# A nanobody against an ArsC family regulator, residue by residue

The starting design was a nanobody that set all three of its binding loops (CDRs) against an ArsC family transcriptional regulator from Alphaproteobacteria. The structures and binding outcomes described here are predictions, with no laboratory measurements behind them.

Target sequence: MTITMYGITTCDTVKKARVWLEGHDVAYRFHDFRAEGLDAKRLDDWAGKVGWEKLLNKASTTFRELADKDKQGLDEKQAKALMLAKPTMIKRPVLEVGDRILVGFKPDVYEQAVGK

Starting nanobody: QVQLVETGGGLVQPGGSLRLSCTASGFTFSDYAMNWVRQAPGKGLEWLSGINALGVRTYYADSVKGRFTISRDNAKNTLYLQMNSLQPDDTAVYFCAKGILSAIREVSVSGLDIWGQGTQVTVSS

Modelled complex:
Amino acid sequence: MTITMYGITTCDTVKKARVWLEGHDVAYRFHDFRAEGLDAKRLDDWAGKVGWEKLLNKASTTFRELADKDKQGLDEKQAKALMLAKPTMIKRPVLEVGDRILVGFKPDVYEQAVGK
Amino acid sequence: QVQLVETGGGLVQPGGSLRLSCTASGFTFSDYAMNWVRQAPGKGLEWLSGINALGVRTYYADSVKGRFTISRDNAKNTLYLQMNSLQPDDTAVYFCAKGILSAIREVSVSGLDIWGQGTQVTVSS
Repeated sequence: MTITMYGITTCDTVKKARVWLEGHDVAYRFHDFRAEGLDAKRLDDWAGKVGWEKLLNKASTTFRELADKDKQGLDEKQAKALMLAKPTMIKRPVLEVGDRILVGFKPDVYEQAVGK
Repeated sequence: QVQLVETGGGLVQPGGSLRLSCTASGFTFSDYAMNWVRQAPGKGLEWLSGINALGVRTYYADSVKGRFTISRDNAKNTLYLQMNSLQPDDTAVYFCAKGILSAIREVSVSGLDIWGQGTQVTVSS
């Protein structure tokens, strides 16, 4: 089973999730949004699985600094374009476990997903 | 200019100790598991040890377990290998290598994408 975590190296929640995976002897790849970006096909897959609203971090500084017109009346197409252009607006971490994705970090959810 | 530079090799008598260092630059060191690999004269590559990105878990080949200790200092972008109880058959070039994963369970040399130039360790009387 291939496991990939997407996030930002300096994010506290990402670090907690990575410590959890390492402590539970789970192999994984880390995809750093700032170093590697994010391709549109992958974002489309995530949005199809959990919905764009679950992915968009409206609390992020990047989102809050947008002009008001760019924040009002968002639909899926507009939200994906924002997240693709600036992946720091995506809630993190995102964990891919096979065909499933997890948004955010909760130890009990991770435990069930990776079989621990 | 992604780079790994090993230091600390040299000549040591049987039973002696050495500490190898590997300094990383050009990538986010704390995102990746790190590894030590060696190549004895006329032989293939032998994976020795690995450490996960945050250092929570370490792994060793049976040939060095109990004698070698891997560690890392992510603030200094540096990987270490403490080698104790060295024997003549530990004579080799020692390489630091970056894997593509942040945490490992099994490692072969085929999963390692960035390598240092190596440092020579010679164990002889």

Residues are numbered sequentially along each chain, not by an antibody scheme. CDR1 sat by the target's Thr9 and Arg18. CDR2 covered the target helix around Glu22, and CDR3 ran alongside the following loop and strand, pairing its backbone with that of target Tyr28. Each mutant was built on and compared with the baseline, the best design up to that point.

## CDR3 and CDR2, from the target's strand to its helix

I100Y replaced a CDR3 isoleucine that only grazed target Arg29. With this mutation, binding was predicted to stay about the same. Tyr100 also just brushed Arg29, suggesting that the ring found little extra surface to use, and the baseline stood.

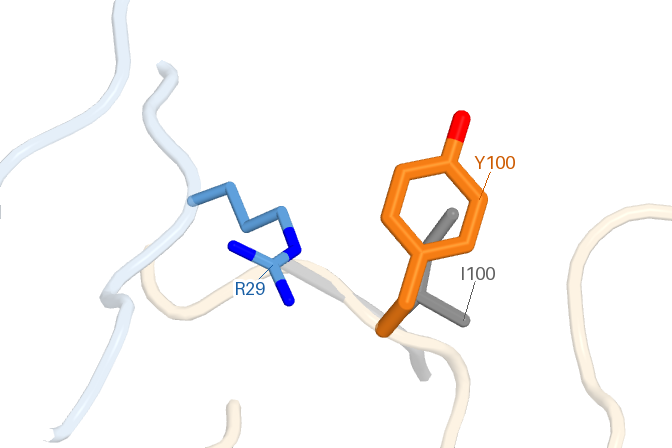
I100Y beside target Arg29, with the old side chain in gray, the new one in orange and target residues in blue. In every panel, a dashed line is a polar contact in that particular model; only those that persist from model to model count as bonds in the text.

L101E put an acid in place of the neighboring leucine, which rested against target Tyr28 and Arg29. Modeling suggested that the binder lost affinity. Glu101 made only glancing contact with target Ala27, Tyr28 and Arg29. The loss of nonpolar packing probably outweighed a new salt bridge between binder Arg57 and target Asp25.

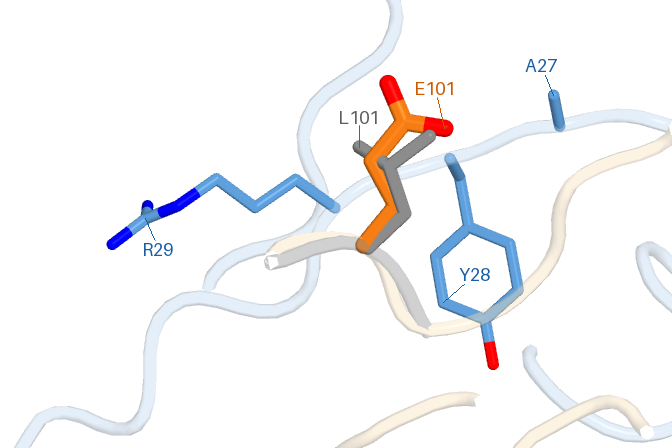
L101E with target Ala27, Tyr28 and Arg29.

In CDR2, V56N changed a valine that pressed against target Glu22 and hydrogen-bonded to it through the backbone. The model estimated that binding was greatly diminished. It could not place the mutant reliably, so the new contacts are unknown, but a polar amide may be a poor substitute for valine's branched hydrocarbon.

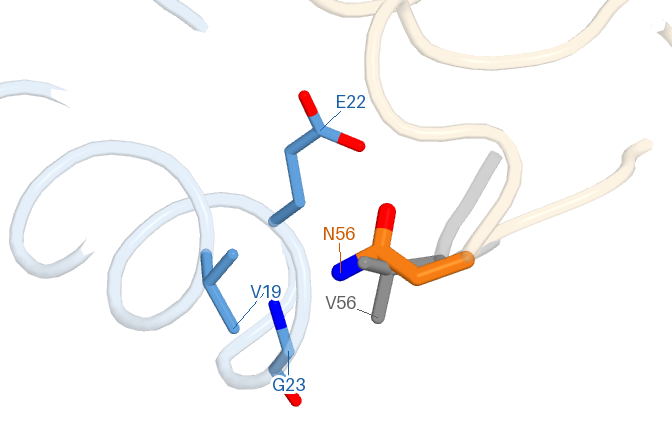
V56N laid onto the baseline pose, with target Val19, Glu22 and Gly23.

R57D reversed the charge of the binder's Arg57, which hydrogen-bonded to the backbone of target Gly23. Binding was predicted to weaken sharply, and no dependable pose emerged. Aspartate is short, cannot donate that hydrogen bond, and might be repelled by the target's Glu22 and Asp25.

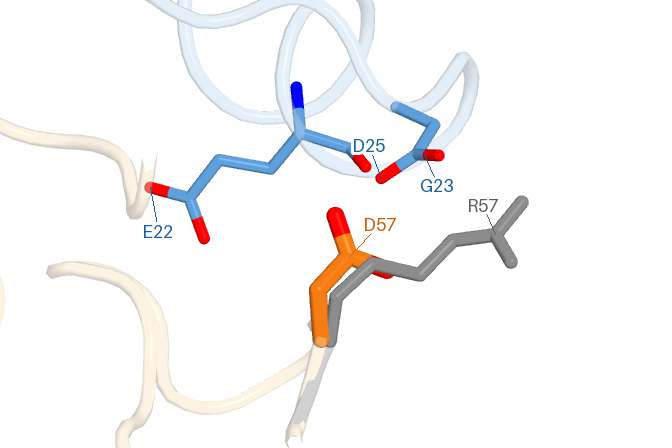
R57D laid onto the baseline pose, with target Glu22, Gly23 and Asp25.

Y59H exchanged a CDR2 tyrosine that hydrogen-bonded to target Asp25. Modeling suggested that the binder roughly retained its affinity. His59 hardly reached Asp25, so that bond apparently contributed little. The starting design remained the baseline.

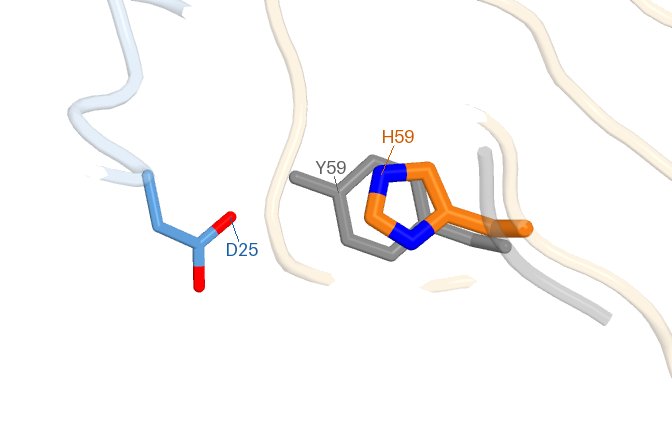
Y59H beside target Asp25.

## CDR1 and the middle of the interface

D31N removed a charge from CDR1. The binder's Asp31 had touched target Thr9 and Phe30, hydrogen-bonded to Thr9, and held target Arg18 through a salt bridge and a backbone hydrogen bond, while lying near target Asp32. The model estimated that the mutation boosted binding, and this mutant became the baseline.

Asn31 hydrogen-bonded to target Thr9, Arg18 and Asp32 and stayed against Phe30. Turning a repulsion between acids into a hydrogen bond was probably worth more than the lost salt bridge.

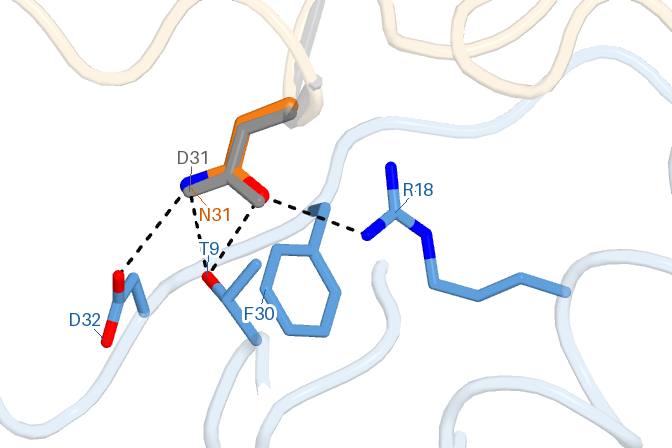
D31N among target Thr9, Arg18, Phe30 and Asp32.

L54D altered the CDR2 leucine that lay across target Arg18, Val19 and Glu22, its backbone hydrogen-bonded to Glu22. With aspartate there, predicted binding was far weaker. The model settled on no trustworthy arrangement, plausibly because a nonpolar contact had given way to a negative charge beside Glu22.

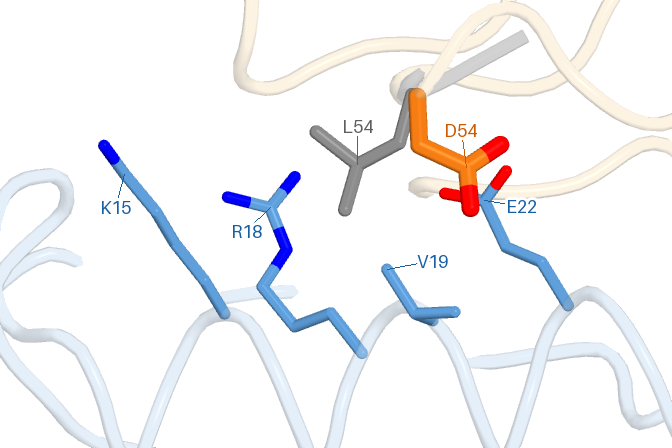
L54D laid onto the baseline pose, with target Lys15, Arg18, Val19 and Glu22.

A103F enlarged a CDR3 alanine that touched target Tyr28 and paired with it backbone to backbone. Modeling suggested a large loss of affinity. The mutant's placement was uncertain, but a phenyl ring may not fit where the backbones approach so closely.

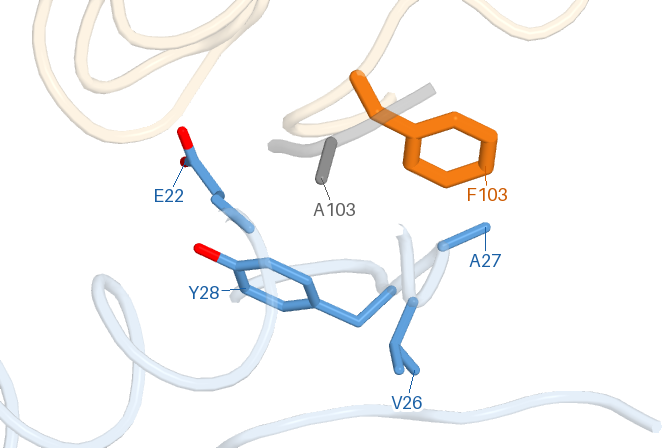
A103F with target Glu22, Val26, Ala27 and Tyr28.

I100D put an acid at the binder's Ile100, still in faint contact with target Arg29. The model estimated little change in binding, and the mutation was not kept. Asp100 leaned on Arg29 without forming a salt bridge. Together with I100Y, this suggested a tolerant position.

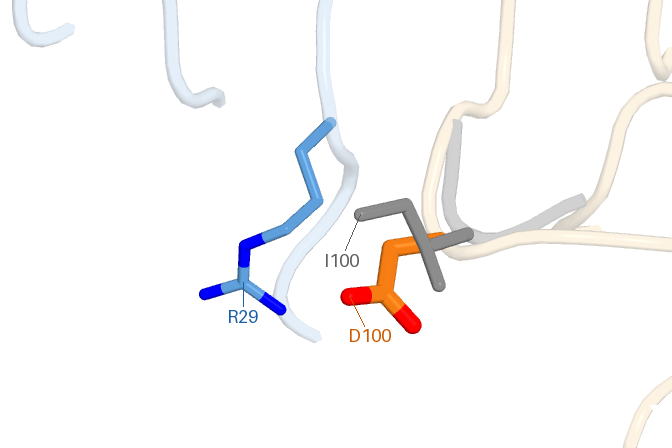
I100D beside target Arg29.

## Around the target helix

V56A trimmed the binder's Val56, which in this baseline nestled against target Val19 and Glu22 and kept its backbone bond to Glu22. Binding was predicted to fall steeply. Ala56 still touched Glu22 but lost both the hydrogen bond and Val19. As with asparagine, the likely problem was giving up valine's combination of shape and nonpolar bulk.

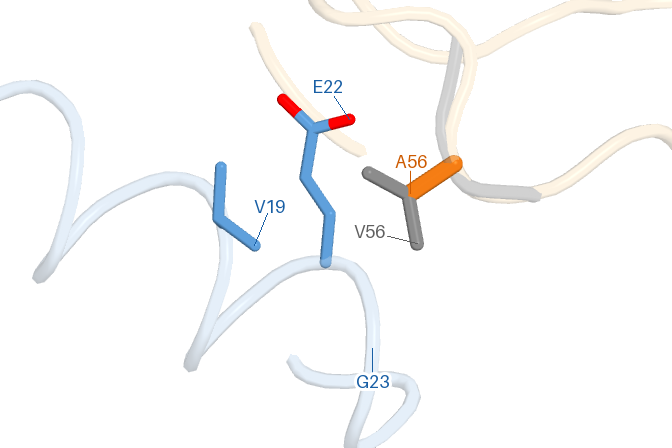
V56A with target Val19, Glu22 and Gly23.

S30E lengthened a CDR1 residue whose backbone hydrogen-bonded to target Arg18. Modeling suggested that affinity held about level, so serine stayed. Glu30 added contact with target Thr9 and preserved the backbone bond, which presumably depended little on the side chain.

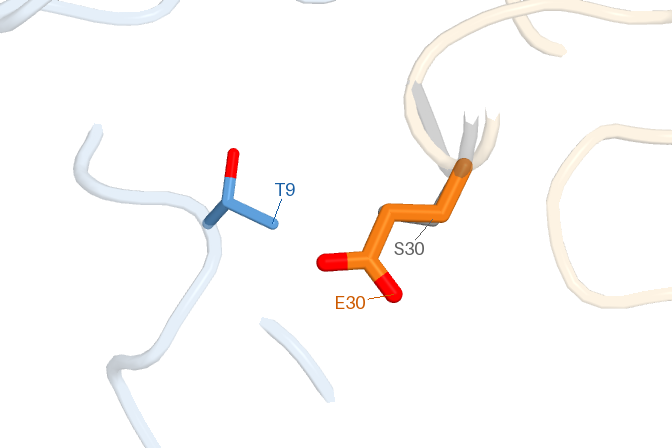
S30E beside target Thr9.

A53G removed the methyl group of a CDR2 alanine that skimmed target Arg18 and Glu22. The model estimated stronger binding, and A53G joined D31N in the baseline. Gly53 touched the same residues just as lightly, so the contacts did not explain the gain. Glycine may have let the loop adopt a more comfortable conformation.

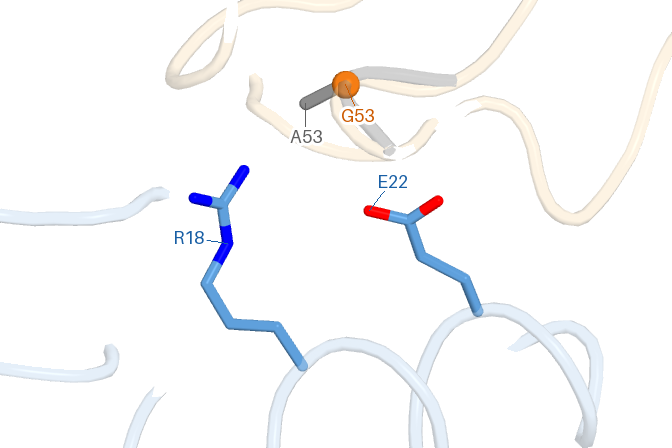
A53G with target Arg18 and Glu22.

## The CDR3 flank and the CDR2 tip

E106R reversed the charge of a CDR3 glutamate with no persistent target contact. With arginine introduced, binding was expected to remain much the same, and the baseline stood. Arg106 found no lasting partner either, probably because it lay too far from the target.

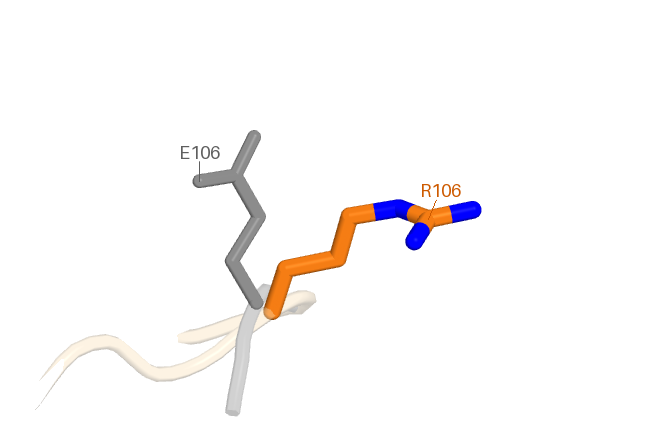
E106R, with no target residue near enough to be drawn.

L54W placed a bulky ring at the binder's Leu54, which still lay on target Arg18, Val19 and Glu22. Modeling suggested that the binder lost a great deal of affinity. Yet Trp54 kept those contacts and the backbone bond, and even reached target Lys15, while binder Gly53 gained a backbone bond to Glu22. The contacts alone did not account for the loss. Taken with L54D, it suggested a site suited to a medium-sized aliphatic side chain.

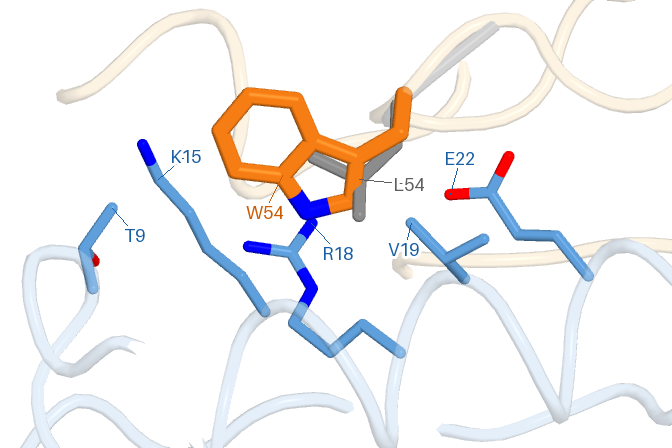
L54W with target Thr9, Lys15, Arg18, Val19 and Glu22.

## CDR3 along the target loop

A103G stripped the methyl group from the binder's Ala103, which rested on target Tyr28 and shared backbone hydrogen bonding with it. The model estimated that this improved binding, and it was added to the baseline. Gly103 kept the backbone pairing, although it and binder Leu101 no longer packed against Tyr28. Binder Ser102 now settled against target Phe30, and binder Arg105 formed a salt bridge with target Asp25. Less bulk probably let CDR3 seat better, consistent with the phenylalanine result.

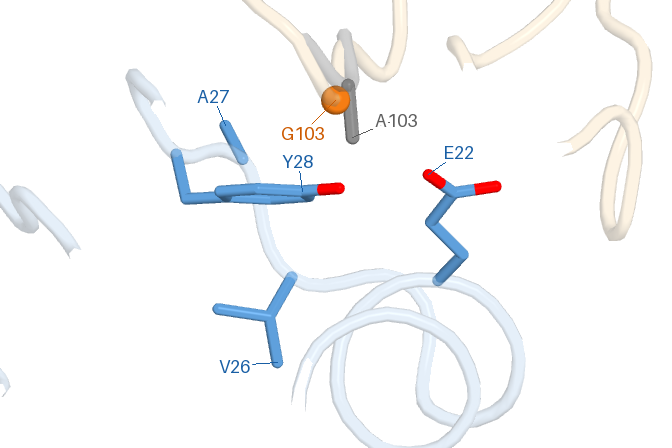
A103G with target Glu22, Val26, Ala27 and Tyr28.

R105H replaced that CDR3 arginine, which both touched and salt-bridged target Asp25. Binding was predicted to stay about level, so arginine was retained. His105 hydrogen-bonded to the backbone of Asp25 instead, perhaps offsetting the lost salt bridge and some lost packing nearby.

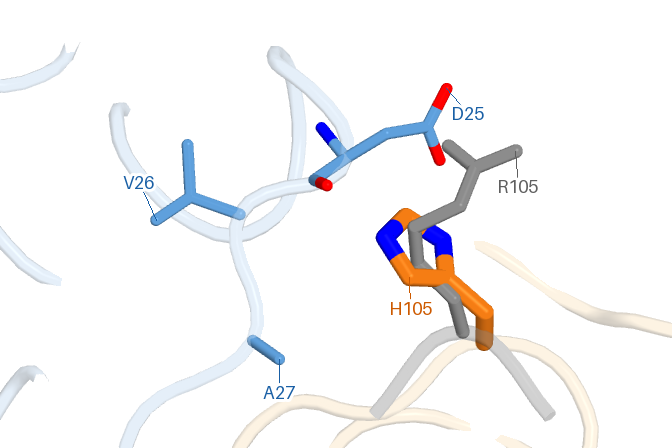
R105H with target Asp25, Val26 and Ala27.

## The whole interface

The best design was D31N+A53G+A103G. Its interface was modeled with confidence, and its predicted binding was far better than that of the starting nanobody.

Final nanobody: QVQLVETGGGLVQPGGSLRLSCTASGFTFSNYAMNWVRQAPGKGLEWLSGINGLGVRTYYADSVKGRFTISRDNAKNTLYLQMNSLQPDDTAVYFCAKGILSGIREVSVSGLDIWGQGTQVTVSS

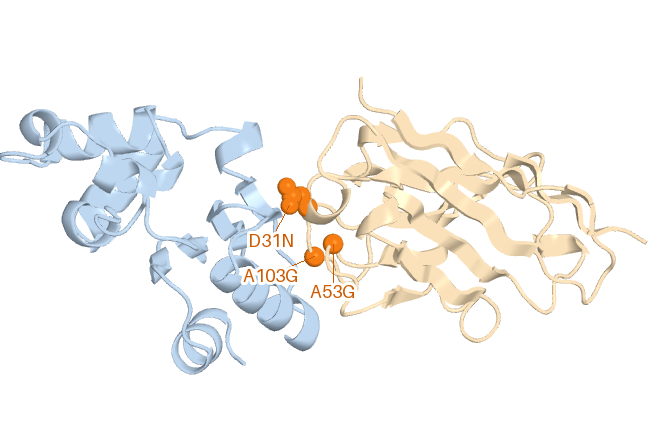
The final complex, with the target in pale blue, the binder in pale orange and side chains that differ from the start as orange spheres.

The predictions favored a binder that met the target helix with moderately sized nonpolar side chains, Leu54 and Val56, whose backbones bonded to target Glu22. They also favored Arg57 beside the target's acidic Glu22 and Asp25, a neutral hydrogen-bonding Asn31 near target Asp32, and Leu101 against target Arg29. Binder Ser102 and Gly103 supplied backbone pairing with target Tyr28, and glycine was preferred to alanine at both 53 and 103.

Binder positions 30, 59, 100, 105 and 106 tolerated the substitutions tried. The changes to avoid, by these predictions, were acids at 54, 57 or 101, a smaller or polar residue at 56, and large rings at 54 or 103.